# Side-chain edits to an antibody Fv directed at a mycobacterial WXG100 protein

An aspartate lay at the heart of the helical site studied here, approached in the starting antibody Fv by an arginine, a serine and a phenylalanine. The target was a WXG100 protein (about 100 residues, with a WXG motif) from Mycobacteriaceae. All structures and effects were computed, and none was measured.

Target sequence: MASSNNLKVGPDDLRATSHTIRGLIDEFNGTMQHYLTTTQNLAGAGGWTGPASVANLASSEDIHRAQTNLTTRWTSLCDQIDAAAAHYEEQERVNAQRHAAVGHA

Starting Fv: VH: QVQLQESGPGLVKPSQTLSLTCTVSGYSSTSGVYWNWIRQHPGKGLEWIGYIQKNGLTSYNPSLKSRVTISRDTSKNQFSLKLSSVTAADTAVYYCARKESLSDYWGQGTLVTVSS VL: DVVMTQSPLSLPVTLGQPASISCRSSQSLIFLNSSFGLEWFQQRPGQSPRLLIYGASYRASGVPDRFSGSGSGTDFTLKISRVEAEDVGVYYCYQRFDVPFTFGQGTKLEIK

Predicted starting complex, target first:
Amino acid sequence: MASSNNLKVGPDDLRATSHTIRGLIDEFNGTMQHYLTTTQNLAGAGGWTGPASVANLASSEDIHRAQTNLTTRWTSLCDQIDAAAAHYEEQERVNAQRHAAVGHA
Amino acid sequence: QVQLQESGPGLVKPSQTLSLTCTVSGYSSTSGVYWNWIRQHPGKGLEWIGYIQKNGLTSYNPSLKSRVTISRDTSKNQFSLKLSSVTAADTAVYYCARKESLSDYWGQGTLVTVSS
Amino acid sequence: DVVMTQSPLSLPVTLGQPASISCRSSQSLIFLNSSFGLEWFQQRPGQSPRLLIYGASYRASGVPDRFSGSGSGTDFTLKISRVEAEDVGVYYCYQRFDVPFTFGQGTKLEIK
């Protein structure tokens, strides 16, 4: 059985990879959103006051920014994979048209 | 076929909160999609306000962060913008937009005027 | 913040002639050896913005092949090989590399 399809990677394989990575990004974001929501509730609605509350909000801001940067970077990877799939399909379409045109005079 | 439509008051008084809703139709759920608010000042360019993701994660333009809230109502296929303490500088056409990997979809835009 | 600077801001063009719009970023826009987060938008009069180019050089679906994008890092160019009447509008470059995501000032293309 084949453990790799490195000679026959096609656009559908690329899109499947992109979809998988996007799922992992969503899973991480869901976990971090629960943390951020809990922290916001404790700091705002839950009655936190004073320096500890301010320090916790600053830490939550840092986590939020880190999560946003991670999402931006990994989404860019997924978008690049999707663009490669689209480019591969366009190249195959152009090649098929050139062969059809040569085949008819 | 994804379609987006902005709705909300066209006139808001200074110091009040601007509140807009984007209604999404034709959407089939996918991961990695971003729901944006973008505005365009009269005779000027475009400014990104922020986004919300399917899981509720938000990111805001730091220039607006203290005044902006973006939220989702999944039961109504809607996401909303609230911008507090508005001034005349917040007068703009407000767009909602759905960003996909290689394409995007924009609402038609709604003018919000901040005036006494 | 990444500042996106377009040139020119006003671009009168004769029908059928080429047009070129420059966009320069205040920071290098490279991730995984690609400027993929660089996009170009068209906004026709009275309409919402429309994606023209993604990944600096790929045409979005339905965009005529007279539009092309090029560049990497800090310098990017949108070209229209033959301007048509329907191309009147404002063109924006846009970066999705770093939050806040930012647009250029816009280039108003007009037929002279």

Numbering runs sequentially along each chain. Antibody residues are marked VH or VL, and unmarked residues belong to the target. At each step, a script edited the incumbent, the best design so far, and the variant was compared with it.

## The light-chain loops and CDR-H2

In step 1, with VL Y58H/F97D/D98N, predicted affinity stayed put. VL His58 in CDR-L2 hydrogen-bonded to Gln80, whereas the tyrosine had only grazed Ala83 and His87. In CDR-L3, VL Asn98 reduced a salt bridge with Arg73 to a hydrogen bond, while VL Asp97 formed its own salt bridge there and kept the backbone hydrogen bond. Moving the charge by one position may have been an even exchange. The starting design remained the incumbent.

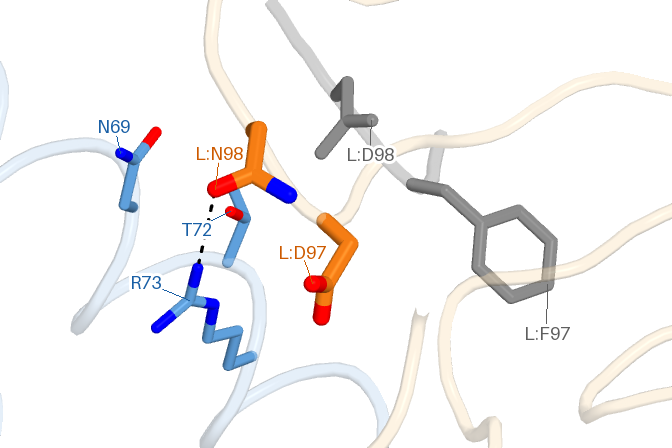
VL F97D/D98N near target Asn69, Thr72 and Arg73, with old side chains in gray, new ones in orange and target residues in blue. Dashes in these pictures mark polar contacts in a single prediction; only those that persist from model to model count as bonds in the text.

In step 2, modelled engagement of the target by the VH L57T variant persisted unchanged. The CDR-H2 leucine had rested against His64 and Gln67, and the shorter threonine only brushed Asn29 and Gln67. That packing apparently contributed little, and the edit was not kept.

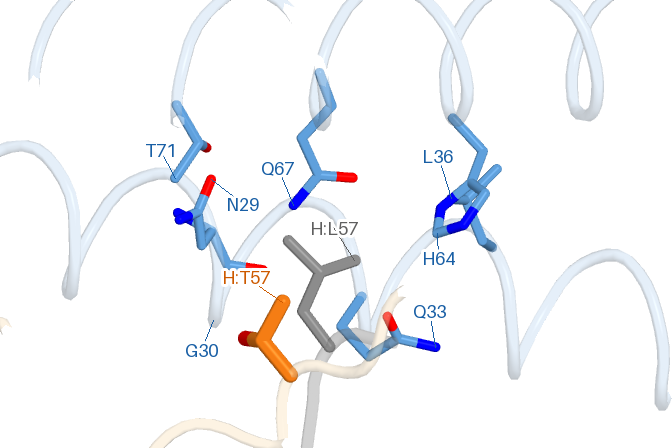
VH L57T with target residues including Asn29, His64 and Gln67.

## CDR-H3 and the charged patch

In step 3, the VH S101F variant's predicted engagement faded sharply. The CDR-H3 serine had hydrogen-bonded to Arg22, Asp79 and Asp82, and the variant could not be placed reliably on the target. Phenylalanine lacks a hydroxyl and was probably too bulky for this charged cluster. The edit was dropped.

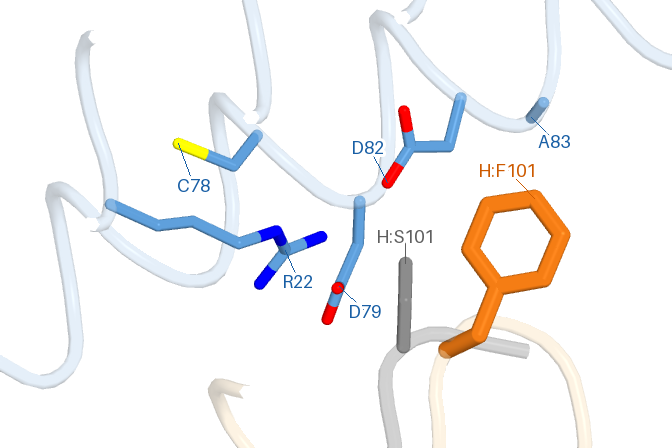
VH S101F with target residues including Arg22, Asp79 and Asp82.

In step 4, with VH S59N/L102E and VL R96N, predicted affinity decreased steeply, and no dependable binding geometry emerged. VH Ser59 had been marginal, but VH Leu102 had lain against Asp82 and Ala83, and VL Arg96 had formed a salt bridge with Asp79. Adding an acid beside these aspartates while removing a basic partner was plausibly repulsive, although the edits were not separated. None was retained.

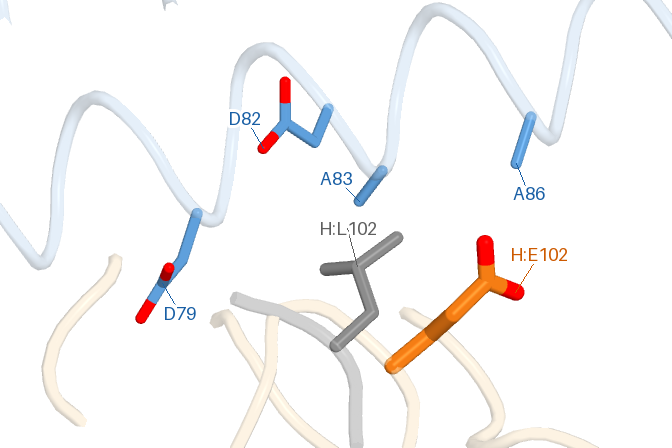
VH L102E near target Asp79, Asp82, Ala83 and Ala86.

## The light chain along Thr72 to Gln80

In step 5, modelled engagement by the VL G37D/Y58H variant intensified. VL Asp37 in CDR-L1 hydrogen-bonded to Ser76, where glycine had made no stable contact, and VL His58 only skimmed Gln80. The Fv shifted, bringing VL Phe31 and VL Leu32 against Trp74. A carboxylate suits a serine hydroxyl, but the histidine or the shift could also have contributed. This variant became the incumbent.

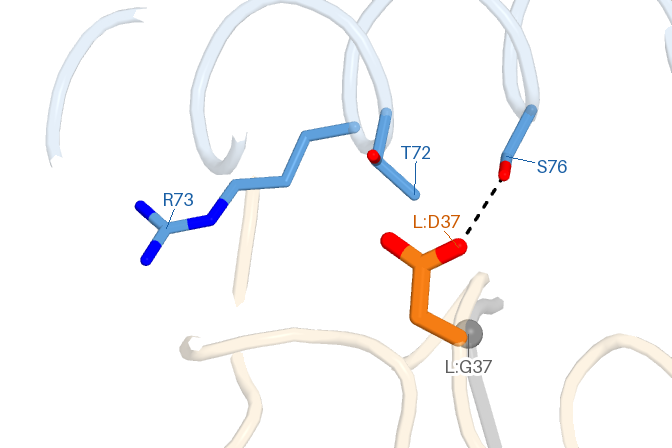
VL G37D near target Thr72, Arg73 and Ser76, with the old binder superposed on the new pose.

In step 6, the VL H58Y/F97R/F101Y variant's predicted engagement fell far below the incumbent's, leaving no trustworthy pose. VL His58 had contributed little contact, whereas VL Phe97 had lain against Arg73 and VL Phe101 against Thr72. An arginine beside Arg73 may have been repelled, and the added tyrosine hydroxyl may have crowded Thr72. All three edits were discarded.

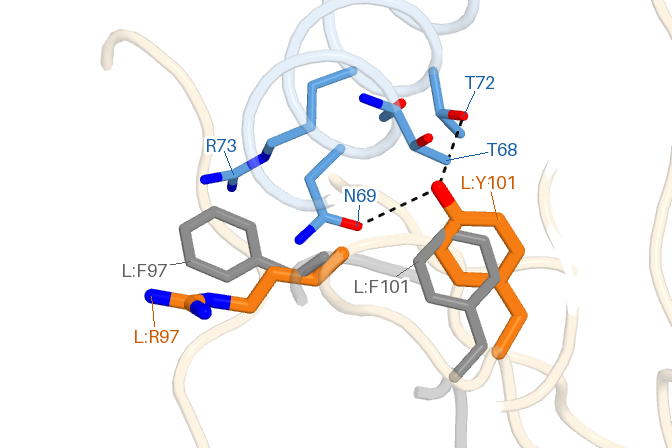
VL F97R/F101Y near target Thr68, Asn69, Thr72 and Arg73.

## CDR-H2 at Asp26 and the CDR-L1 edge

In step 7, with VH K54S/D104H and VL L32V, predicted affinity increased. VH Ser54 came within reach of Asp26, which the lysine had not contacted steadily, while VH position 104 stayed clear of the target. VL Val32 gave up the leucine's contact with Trp74 and just reached Gln80. The Fv shifted again, so that VH Asn55 hydrogen-bonded to Asp26 and VH Leu57 met Gln67. Smaller side chains may have allowed this reseating, but no edit was isolated. All three were carried forward.

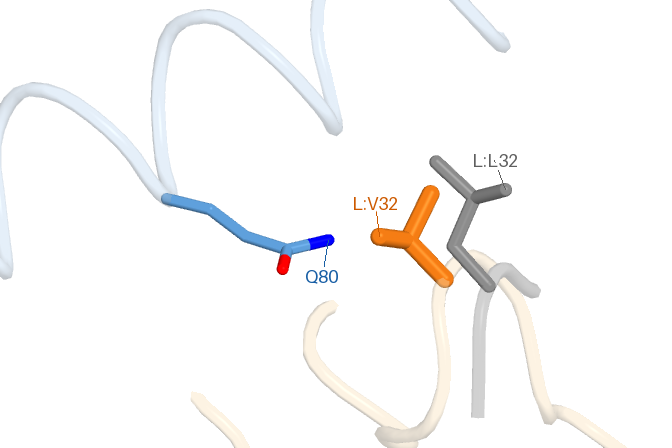
VL L32V near target Gln80, with the old binder superposed on the new pose.

In step 8, modelled engagement by the VH N55A variant strengthened. Alanine lost the asparagine's hydrogen bond to Asp26 but still sat against Asp26 and Asn29. Asp26 instead hydrogen-bonded to VH Gln53 and the VH Gly32 backbone, and VH Tyr34 gained contact with Thr71. Trimming the side chain probably let neighbouring groups settle against the helix. This variant became the incumbent.

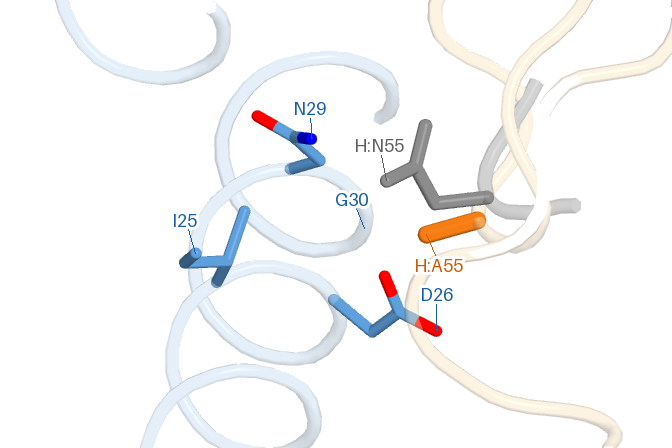
VH N55A near target Ile25, Asp26, Asn29 and Gly30.

## CDR-H1 at His19 and Arg22, with accompanying positions

In step 9, the VH S31W/L102Y variant's predicted engagement remained steady. VH Trp31 in CDR-H1 covered His19, Arg22 and Gly23, which serine had only grazed. VH Tyr102 kept the leucine's contacts with Asp82 and Ala83 but lost Asp79. Both sites evidently had room for an aromatic ring, without net benefit, and the incumbent stood.

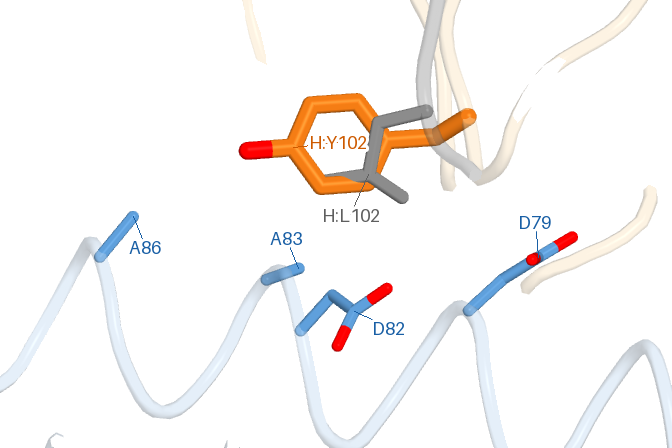
VH L102Y near target Asp79, Asp82, Ala83 and Ala86.

In step 10, with VH S31I and VL H58Y, predicted affinity held level. VH Ile31 leaned on His19 and Arg22, while neither histidine nor tyrosine at VL position 58 made a lasting contact. The neutral reversion hinted that VL Asp37 had mattered more in step 5, although the pose had since changed. Neither edit was kept.

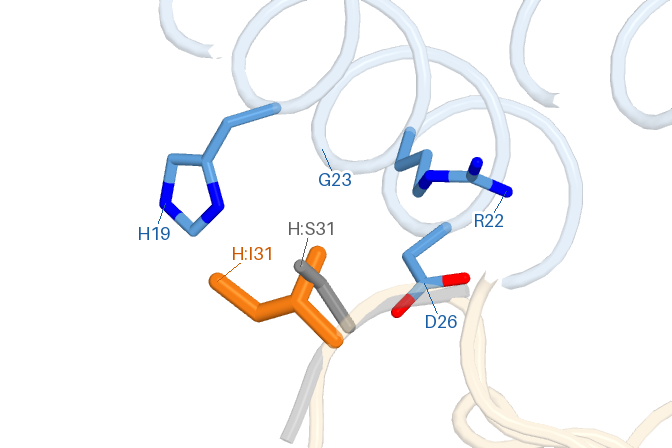
VH S31I near target His19, Arg22, Gly23 and Asp26.

In step 11, modelled engagement by the variant carrying VH S31R and VL F36I was essentially unchanged. VH Arg31 hydrogen-bonded to the side chain and backbone of His19. VL Ile36 kept the phenylalanine's contacts with Asp79 and Gln80 and exchanged Ala83 for Ser76, suggesting that an aliphatic group could serve there. The added hydrogen bonds brought no net gain, and the incumbent stayed.

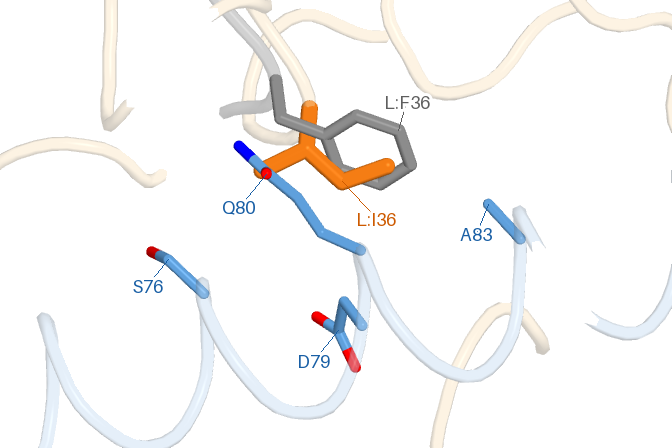
VL F36I near target Ser76, Asp79, Gln80 and Ala83.

In step 12, the VH S31Q/L102N variant's predicted engagement faded. VH Gln31 hydrogen-bonded to His19 and lay against Arg22 and Gly23. VH Asn102 retained Asp79 but lost the leucine's contacts with Asp82 and Ala83, and VH Tyr34 and VH Leu57 both left Thr71. Because position 31 had tolerated varied side chains, the loss of nonpolar bulk at position 102 was the likelier cause. The pair was rejected.

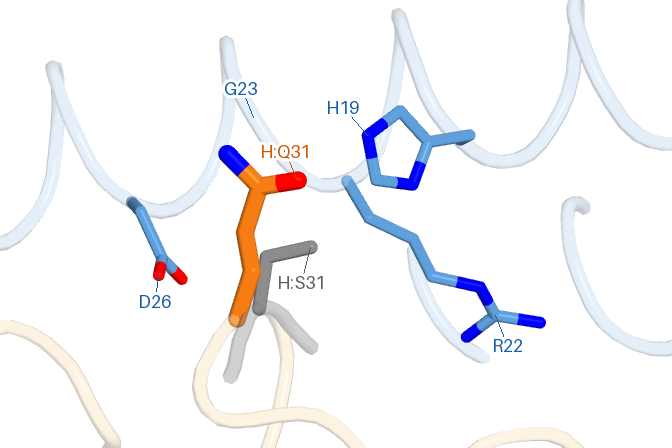
VH S31Q near target His19, Arg22, Gly23 and Asp26.

## CDR-L1 and the rim of the site

In step 13, with VL N33G, predicted affinity stayed put. Neither residue contacted the target steadily, so removing the amide apparently cost nothing. The edit was not adopted.

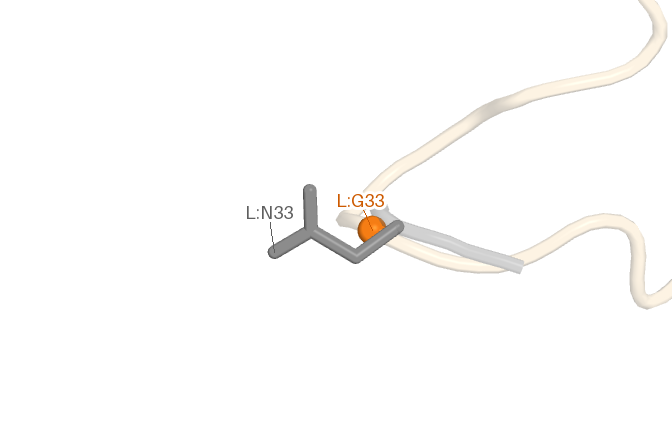
VL N33G, with no target residue close enough to be drawn.

In step 14, modelled engagement by the variant carrying VH S31I/S103H and VL S35N persisted unchanged. VH Ile31 rested on Arg22, and the other two positions remained off the target. VL Asp37 no longer lay close to the like-charged Asp79, but this brought no evident advantage. The incumbent was retained.

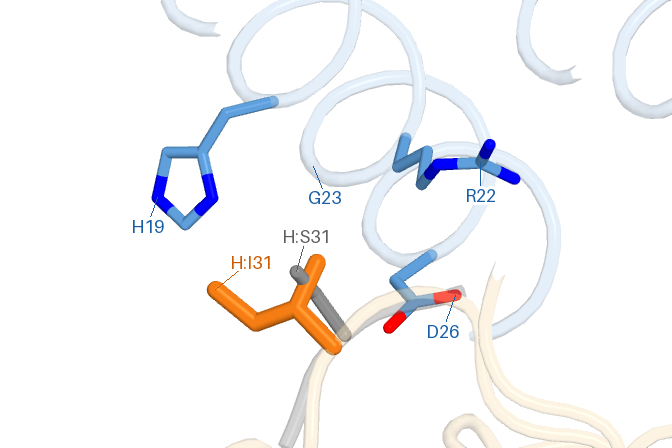
VH S31I beside target His19, Arg22, Gly23 and Asp26.

In step 15, the VL F31L variant's predicted engagement remained steady. Phenylalanine had lain against Arg73 and Ser76, whereas leucine kept only Arg73. The ring therefore seemed dispensable, but the edit offered no gain and was set aside.

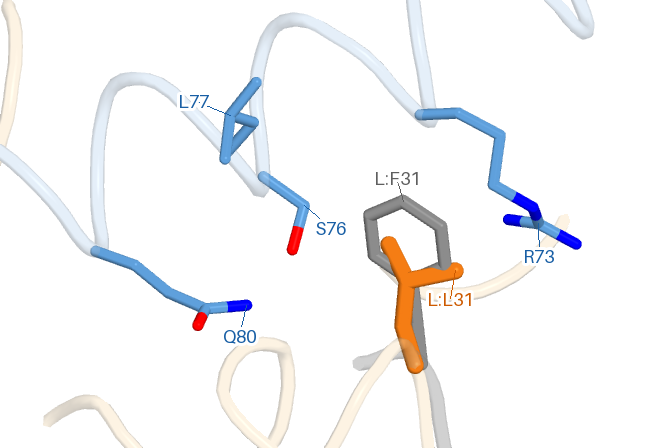
VL F31L near target Arg73, Ser76, Leu77 and Gln80.

In step 16, with VH S31I and VL V32M/S35N, predicted affinity was about the same. VH Ile31 met His19 and Arg22, the longer VL Met32 reached Leu77 where valine had only skimmed Gln80, and VL Asn35 made no stable contact. Extra hydrophobic contact at the rim appeared to add little, and the incumbent stood.

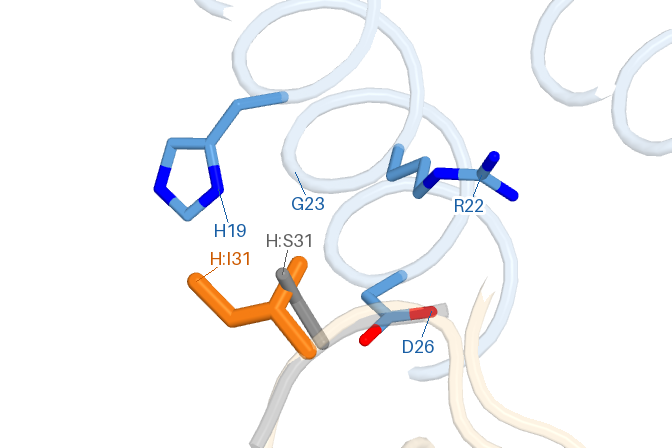
VH S31I alongside target His19, Arg22, Gly23 and Asp26.

In step 17, modelled engagement by the VL F31Y variant held steady. Like leucine, tyrosine kept the contact with Arg73 and lost that with Ser76, and its hydroxyl found no target partner. The edit was not kept.

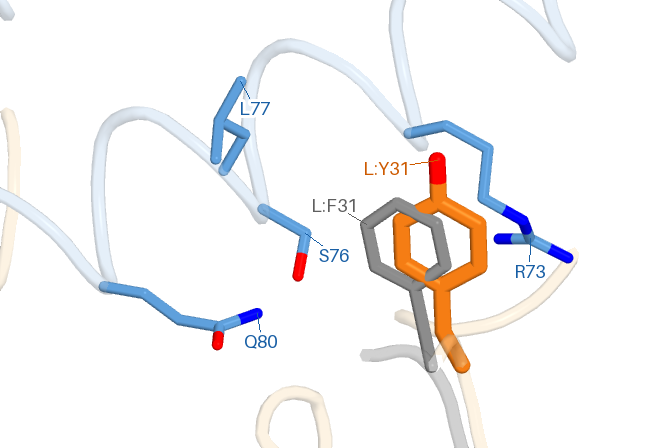
VL F31Y near target Arg73, Ser76, Leu77 and Gln80.

## The interface as a whole

The best design was the incumbent from step 8, carrying VH K54S/N55A/D104H and VL L32V/G37D/Y58H. It was predicted to bind far better than the starting Fv, with a confidently modelled interface.

Final Fv: VH: QVQLQESGPGLVKPSQTLSLTCTVSGYSSTSGVYWNWIRQHPGKGLEWIGYIQSAGLTSYNPSLKSRVTISRDTSKNQFSLKLSSVTAADTAVYYCARKESLSHYWGQGTLVTVSS VL: DVVMTQSPLSLPVTLGQPASISCRSSQSLIFVNSSFDLEWFQQRPGQSPRLLIYGASHRASGVPDRFSGSGSGTDFTLKISRVEAEDVGVYYCYQRFDVPFTFGQGTKLEIK

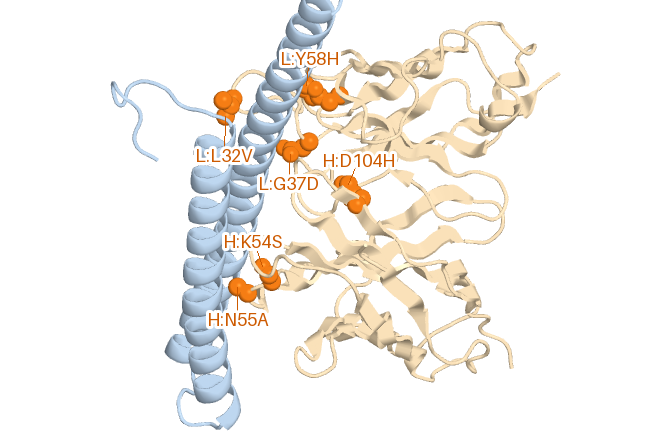
The final complex, with the target in pale blue, the Fv in pale orange and side chains that differ from the start as orange spheres.

The predictions favored small and polar side chains around Asp26 and Asn29: VH Ala55 for a close fit, and VH Gln53 and VH Ser54 for hydrogen bonds. At the acidic patch, the favored design paired VL Arg96 and VH Lys99 with Asp79 and VH Ser101 with Asp82, while VH Leu102 and VL Phe36 covered Ala83. Arg73 suited a CDR-L3 carboxylate and nonpolar neighbours, and Ser76 and Thr75 took hydrogen bonds from VL Asp37 and VH Tyr34, respectively.

The predictions argued most directly against a bulky aromatic at VH position 101. On the weaker evidence of combined edits, they also disfavored glutamate or asparagine at VH position 102, loss of VL Arg96, and arginine beside Arg73. Added contacts at VH position 31 or the CDR-L1 rim brought no predicted gain.